# Binder edits against an ABC-three component systems protein

The target is an ABC-three component systems C-terminal domain-containing protein from Pseudomonadota.

Target sequence: MSISQVRYQDGASHDGDNNFYTLSSLEATIDQVKKSSLGHDELISIMEDLAEYLDDYPGREIIGLEGKLLRGDRSDLVERATRLKNKFARKVAKDQMSLVEQTVYIQILSAICSSWHQCIYPAIMSGQGKIEIDRLVNIEIIQPVHKAIVRYDSLITTELVSGMLYFLTGLCHVSWGIKC

Starting minibinder: SEKEGRRAFDKNLEGLKKAKTEKEIEKYVKKIIRVIAKNPSQFLEFLLDINRAFLLGEISFKAFKMFLKYIRMYYDAITKLGLTNEEFFPILD

Modelled complex:
């Protein structure tokens, strides 16, 4: 199973147990990668899955993180988002990441993309306000992803997960506005 | 040698980081695939370096996608079709 989906805290509407991933499913995938039983084909497939998630949303305009947030009327986030994205970048730059660590980050990015398109983007398209969108991001993405990964690496913080979301905003089609 | 493979990979990755057009991206991706094919003991090492470059934002998503297209092509050629490098390189071109 190469598609990642973070389980919602109170029994997501997809199903009671999530079709592809639960919190335990993300942990199980990480464990399989840690066993070093994954070969080159599996790693290529995991990378291809991330690229497919990122490619699902046409209209990819490379305008950077600030531009994407401004287009979505979220100038209020620009300073914090930039700081957190840079925090993620520094984490990646400092680590000589193993196969396991890189696969974990790819899986987290895939899970964030999946949850965004399932939960957050529909709320944006329905006209939900900034406060509600921020609440949904926290409860549908930040908290569940962090809860799943903290057993693997306790140094991964909710701020780092947020940084990963803002990395996706700047490089890929995580859209914060109706007209993106 | 592994030092020669590393040097060749790093040179072409720097080119990929600076590439602006799809044609430039494809040129450097194909060069990287050739380096990997000539240095199979470094396959995982170089694959992980591409991932890291993408995660750092040093190569574009377009470059990342194009690399995945050609690394899949190479991997399938050697593992499923049993091709040698001499058989694969003309297909890459």
């Amino acid at each position: 199973m190469s598609i990642s989906q973070v389980r919602y805290q109170d029994g997501a509407s997809h199903d009671g147990d999530n079709n592809f991933y639960t919190l335990s499913s993300l942990e199980a995938t990480i464990d399989q990668v840690k066993k070093s039983s994954l070969g080159h084909d599996e790693l290529i497939s995991i990378m291809e899955d991330l690229a497919e998630y990122l490619d699902d949303y046409p209209g990819r305009e490379i305008i950077g993180l600030e531009g994407k947030l401004l287009r979505g009327d979220r100038s209020d986030l620009v300073e914090r988002a930039t700081r957190l994205k840079n925090k993620f970048a520094r984490k990646v730059a400092k680590d000589q990441m193993s196969l396991v660590e890189q696969t974990v980050y790819i899986q987290i990015l895939s899970a964030i993309c999946s949850s965004w398109h399932q939960c957050i983007y529909p709320a944006i398209m329905s006209g939900q306000g900034k406060i509600e969108i921020d609440r949904l991001v926290n409860i549908e993405i930040i908290q569940p992803v962090h809860k799943a990964i903290v057993r693997y690496d306790s140094l991964i913080t909710t701020e780092l997960v947020s940084g990963m979301l803002y990395f996706l905003t700047g490089l890929c089609h995580v859209s914060w506005g109706i007209k993106c | 040698s592994e030092k020669e493979g590393r040097r060749a990979f790093d040179k072409n990755l720097e080119g990929l980081k600076k590439a602006k057009t799809e044609k430039e991206i494809e040129k450097y991706v194909k060069k990287i695939i050739r380096v990997i094919a000539k240095n199979p003991s470094q396959f995982l090492e170089f694959l992980l370096d591409i991932n890291r470059a993408f995660l750092l934002g040093e190569i574009s998503f377009k470059a990342f996608k194009m690399f995945l297209k050609y690394i899949r092509m190479y991997y399938d050629a050697i593992t499923k079709l049993g091709l040698t490098n001499e058989e694969f390189f003309p297909i890459l071109d």

All structures and binding effects described here are computational predictions, not experimental measurements.

## Candidate 1: p.Phe67Tyr

The edit adds a hydroxyl to binder Phe67, a helix 4 residue with no persistent target contact. The candidate scores far below the starting design, which remains the reference, the best design so far. Tyr67 also lacks a stable target partner, so the contacts do not explain the drop.

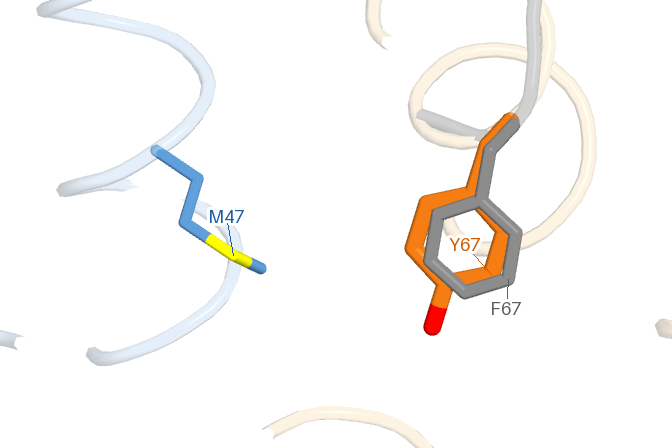
p.Phe67Tyr near target Met47, with the old side chain gray, the new one orange and the target blue. These views use one predicted model apiece and draw its polar contacts as dashes; only those that persist from model to model count as bonds in the text.

## Candidate 2: p.Leu56Lys

Lysine replaces binder Leu56, which lies in helix 3 against target Val92 and Ala93. Predicted affinity is much lower, and the edit is dropped. The binder cannot be placed reliably, perhaps because a charge suits these nonpolar neighbors poorly.

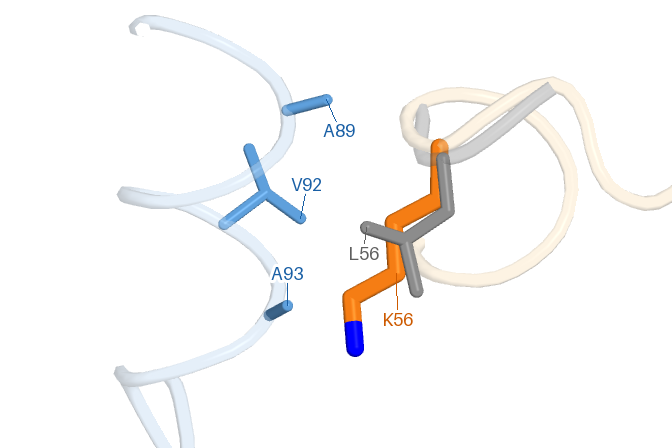
p.Leu56Lys overlaid on the reference pose, beside target Ala89, Val92 and Ala93.

## Candidate 3: p.Phe43Leu + p.Leu47Tyr + p.Leu55Asn + p.Leu68Lys

In binder helix 3, Phe43 touches target His40, Leu47 meets target Leu43 and Met47, and Leu55 meets target Val92. Binder Leu68, in helix 4, contacts target Met47 and Glu48. The combination is computed to be highly unfavorable and is discarded. No dependable binding mode emerges. Added polarity on a largely hydrophobic face may be responsible, although no single edit can be blamed.

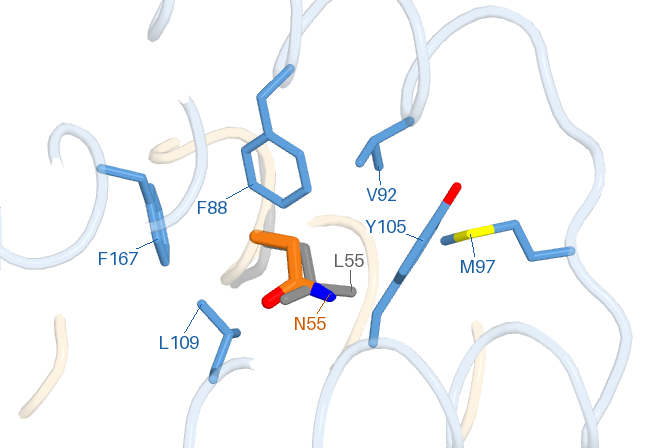
p.Leu55Asn overlaid on the reference pose, with target residues including Val92, Tyr105 and Leu109.

## Candidate 4: p.Leu56Ile

Binder Leu56, next to target Val92 and Ala93, becomes its isomer isoleucine. Computed binding goes down, and leucine stays. Ile56 keeps both partners and binder Phe43 gains target Ile44, so the contacts offer no clear cause. Branching closer to the backbone may suit this helical site less well.

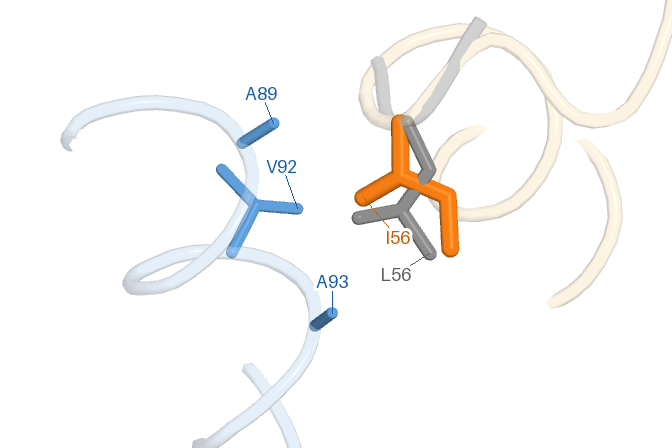
p.Leu56Ile beside target Ala89, Val92 and Ala93.

## Candidate 5: p.Phe61Arg

Arginine replaces binder Phe61 in helix 4, whose ring rests against target Ala51, Leu54 and Asp55. The edit is predicted to weaken binding greatly and is not kept. The binder's placement becomes uncertain, suggesting that a positive charge cannot make up for the ring's packing, even beside an aspartate.

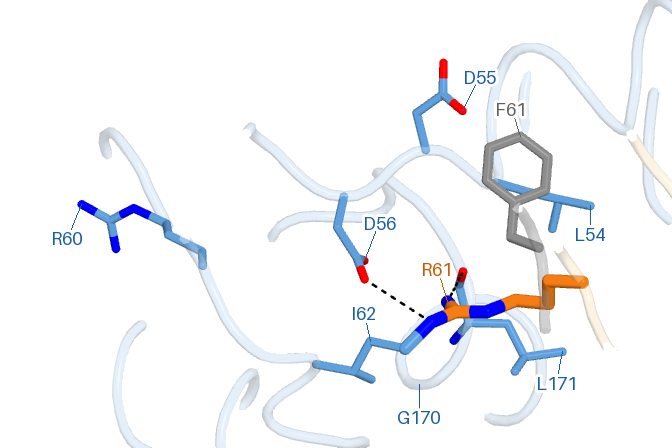
p.Phe61Arg with target residues including Leu54, Asp55 and Asp56.

## Candidate 6: p.Arg52Ala

Binder Arg52, in helix 3, hydrogen-bonds to the backbone of target Ala93. With alanine there, the candidate scores far below the reference, which is retained. No trustworthy pose results, plausibly because a methyl group is too short to engage this part of the target.

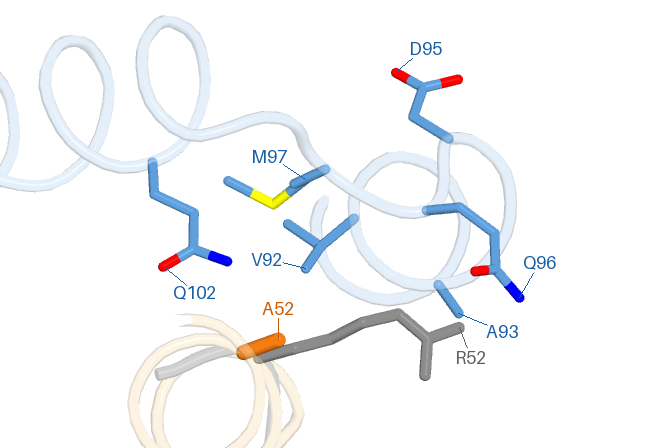
p.Arg52Ala with target residues including Val92, Ala93 and Met97.

## Candidate 7: p.Leu44Asn

Asparagine replaces binder Leu44, a helix 3 residue touching target His40. Predicted affinity is higher, and this candidate becomes the reference. Asn44 hydrogen-bonds to target His40 and the backbone of target Leu38, and touches target Leu43. Binder Phe43 and Leu47 gain target Ile44 and binder Leu48 gains target Leu43, while binder Leu48 and Asn51 lose hydrogen bonds to target Gln102. A compact amide probably satisfies polar groups that leucine cannot.

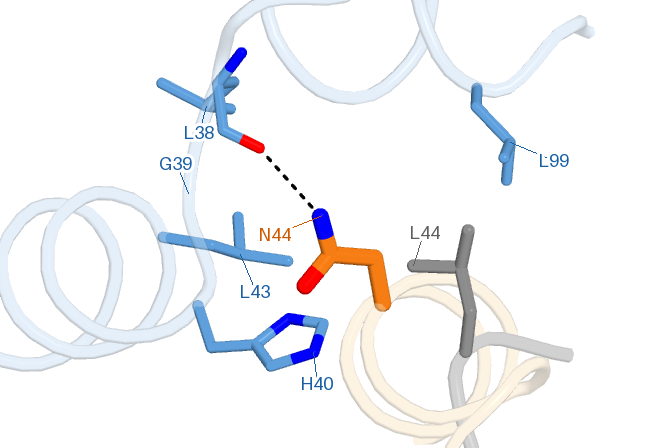
p.Leu44Asn with target residues including Leu38, His40 and Leu43.

## Candidate 8: p.Asn51Leu

Binder Asn51, in helix 3 and now against target Ile106, becomes leucine. The edit is computed to be unfavorable, so asparagine remains. Leu51 reaches the same partner, while binder Arg52 loses its packing against target Ala93. Extra hydrophobicity apparently adds little, and the new shape may disturb that neighbor.

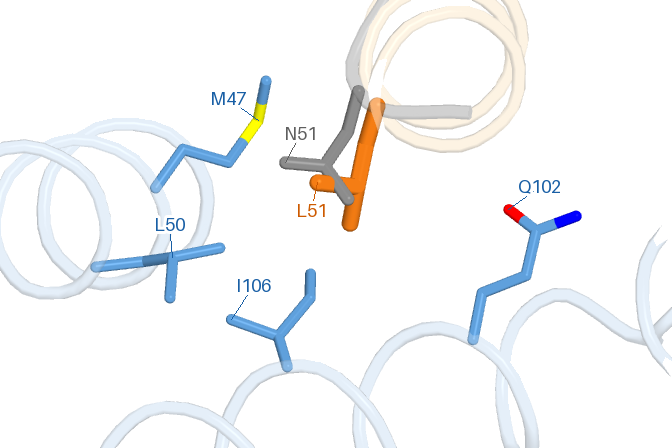
p.Asn51Leu among target Met47, Leu50, Gln102 and Ile106.

## Candidate 9: p.Arg52Trp

Tryptophan replaces binder Arg52, which touches target Ala93 and hydrogen-bonds to the target backbone at Val92 and Ala93. Computed binding goes up, and the edit is carried forward. Trp52 lies against target Val92, Met97, Gln102, Tyr105 and Ile106 and hydrogen-bonds to the Gln102 backbone. The pose shifts, separating binder Leu55 from target Leu109 and binder Leu56 from target Val92 and Ala93. Taken with the alanine result, this suggests that reach matters and that a broad ring covers this mostly nonpolar patch better than arginine.

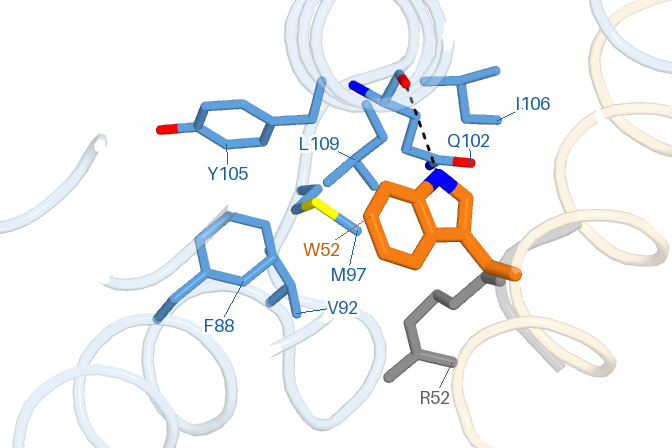
p.Arg52Trp with target residues including Val92, Met97, Gln102, Tyr105 and Ile106.

## Candidate 10: p.Glu26Asp

The edit shortens binder Glu26, a helix 2 residue without lasting target contact. Predicted affinity is essentially unchanged, and the reference stands. Asp26 keeps the charge and also stays off the interface, which probably accounts for the tie.

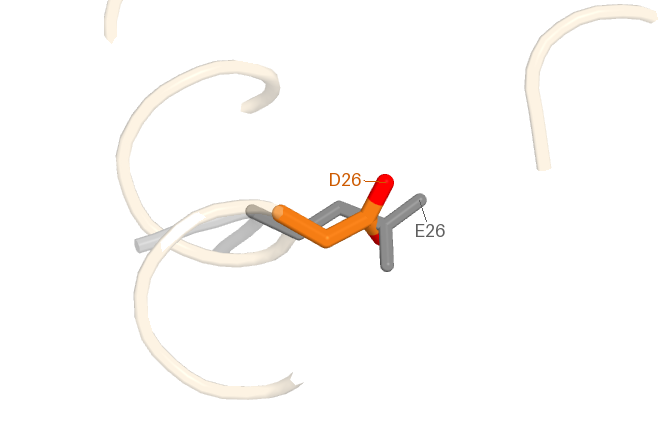
p.Glu26Asp, with no target residue near enough to draw.

## Candidate 11: p.Leu81Glu

Glutamate replaces binder Leu81 in helix 4, which has no regular target partner. The candidate scores about level with the reference and is not adopted. Glu81 finds no partner either, so its charge likely matters little to the interface.

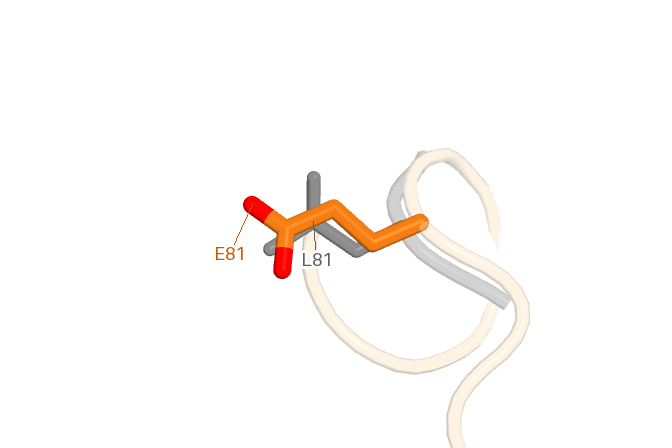
p.Leu81Glu, with no target residue within drawing range.

## Candidate 12: p.Ile50Val + p.Phe67Tyr + p.Tyr70Asp + p.Asp76Asn

Binder Phe67 now touches target Met47, whereas binder Ile50 (helix 3), Tyr70 and Asp76 (both helix 4) have no consistent target contact. Together, the edits are predicted to strengthen binding, and all enter the reference. None of the new residues steadily engages the target. Binder Lys65 gains a salt bridge to target Asp56, while binder Asn44 loses its bond to target Leu38 and binder Phe64 leaves target Met47. The benefit may be indirect and cannot be assigned to one edit. Because p.Phe67Tyr alone scores far lower in the starting design, its effect either depends on context or is offset here.

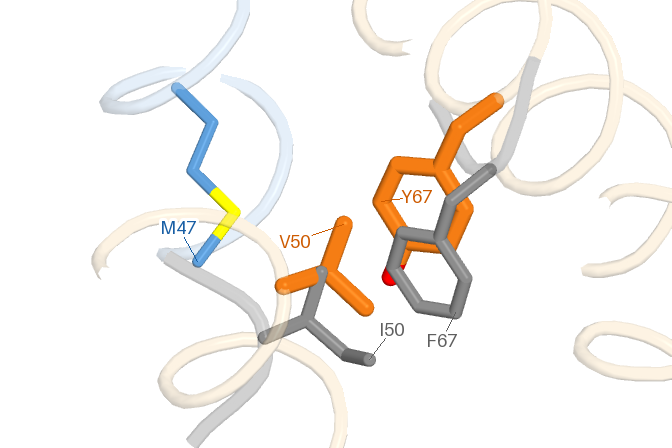
p.Phe67Tyr and p.Ile50Val, shown with target Met47.

## Candidate 13: p.Asn44Trp + p.Leu48His + p.Phe61Arg + p.Lys65Asn

Binder Asn44 hydrogen-bonds to target His40 and touches target Leu43, while binder Leu48 contacts target Leu43, Met47, Leu99 and Gln102. In binder helix 4, Phe61 covers target Ala51 and Leu54 through Asp56, and Lys65 pairs with that Asp56. Computed binding goes down sharply, and the set is rejected.

Trp44 keeps the His40 bond and spreads across target Leu38 through His40 and Leu99. His48 hydrogen-bonds to target Thr103 but loses Met47. Arg61 bonds to the target backbone, and Asn65 only grazes target Ala51. The new hydrogen bonds apparently fail to repay the lost packing and salt bridge, though individual effects are unresolved.

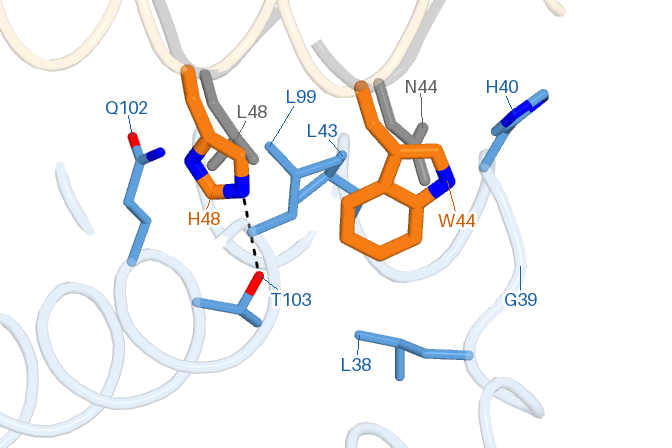
p.Leu48His and p.Asn44Trp with target residues including His40, Leu99 and Thr103.

## Candidate 14: p.Trp52Asn + p.Leu56Phe + p.Phe61Lys + p.Tyr75Thr

Binder Trp52 occupies the patch around target Tyr105, and binder Leu56 now touches target Phe167. In binder helix 4, Phe61 covers the area around target Leu54, and Tyr75 meets target His40, Asp41 and Ile44. Predicted affinity is far lower, leaving the reference in place. The complex has no reliable arrangement, possibly from the combined removal of aromatic rings at separate sites.

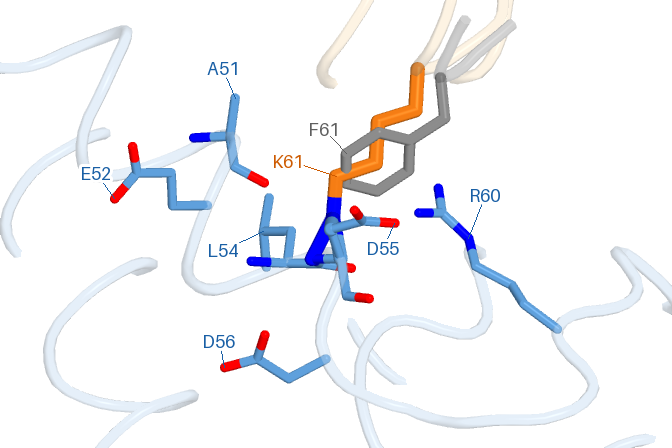
p.Phe61Lys with target residues including Ala51, Leu54, Asp55 and Asp56.

## Candidate 15: p.Phe54Leu

Leucine replaces binder Phe54, which sits in helix 3 against target Leu54 and His173. Computed binding holds about steady, and phenylalanine is retained. The new leucine touches only target Leu54, and binder Phe61 loses target Ala51. Gains elsewhere may compensate: binder Asn44 and Trp52 hydrogen-bond to target Leu38 and Gln102, respectively, and binder Glu45 reaches target Leu99.

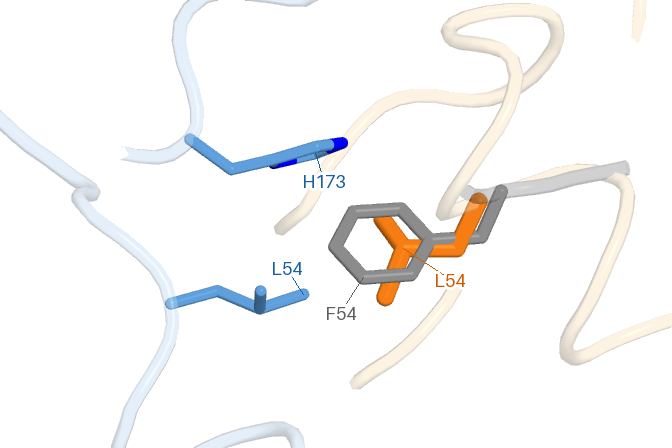
Binder p.Phe54Leu beside target Leu54 and His173.

## Resulting design and target preferences

Candidate 12 is the best overall, scoring far above the start with a confidently predicted interface. It carries p.Leu44Asn + p.Ile50Val + p.Arg52Trp + p.Phe67Tyr + p.Tyr70Asp + p.Asp76Asn.

Final sequence: SEKEGRRAFDKNLEGLKKAKTEKEIEKYVKKIIRVIAKNPSQFNEFLLDVNWAFLLGEISFKAFKMYLKDIRMYYNAITKLGLTNEEFFPILD

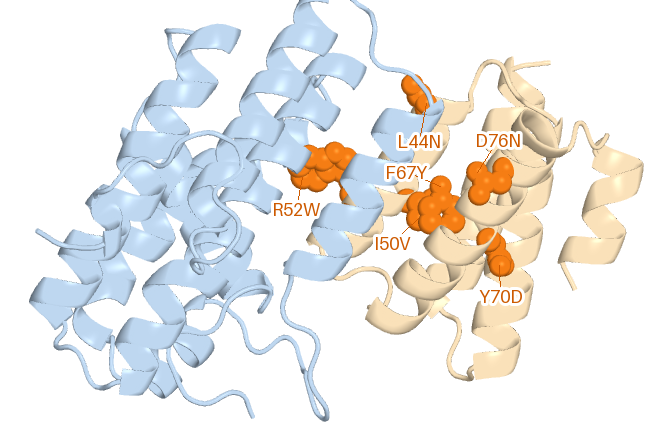
The final complex, with the target pale blue, the binder pale orange and side chains that differ from the start as orange spheres.

The predictions favor a largely hydrophobic face on binder helices 3 and 4. Its Phe43, Leu47, Leu48, Leu68, Ile71 and Tyr75 line the target helix from His40 to Glu48, although none is tested alone. Single edits support a large aromatic at binder position 52, compact amides at 44 and 51, phenylalanine at 61 and, at least in the earlier pose, leucine at 56. Position 54 accepts phenylalanine or leucine. The modelled interface also pairs binder Lys65 with target Asp56, and binder Arg72 with target Asp41 and Glu48.

The predictions disfavor alanine at binder position 52, leucine at 51, lysine or isoleucine at 56, positive charge at 61, and trading several hydrophobic contact residues for polar ones at once.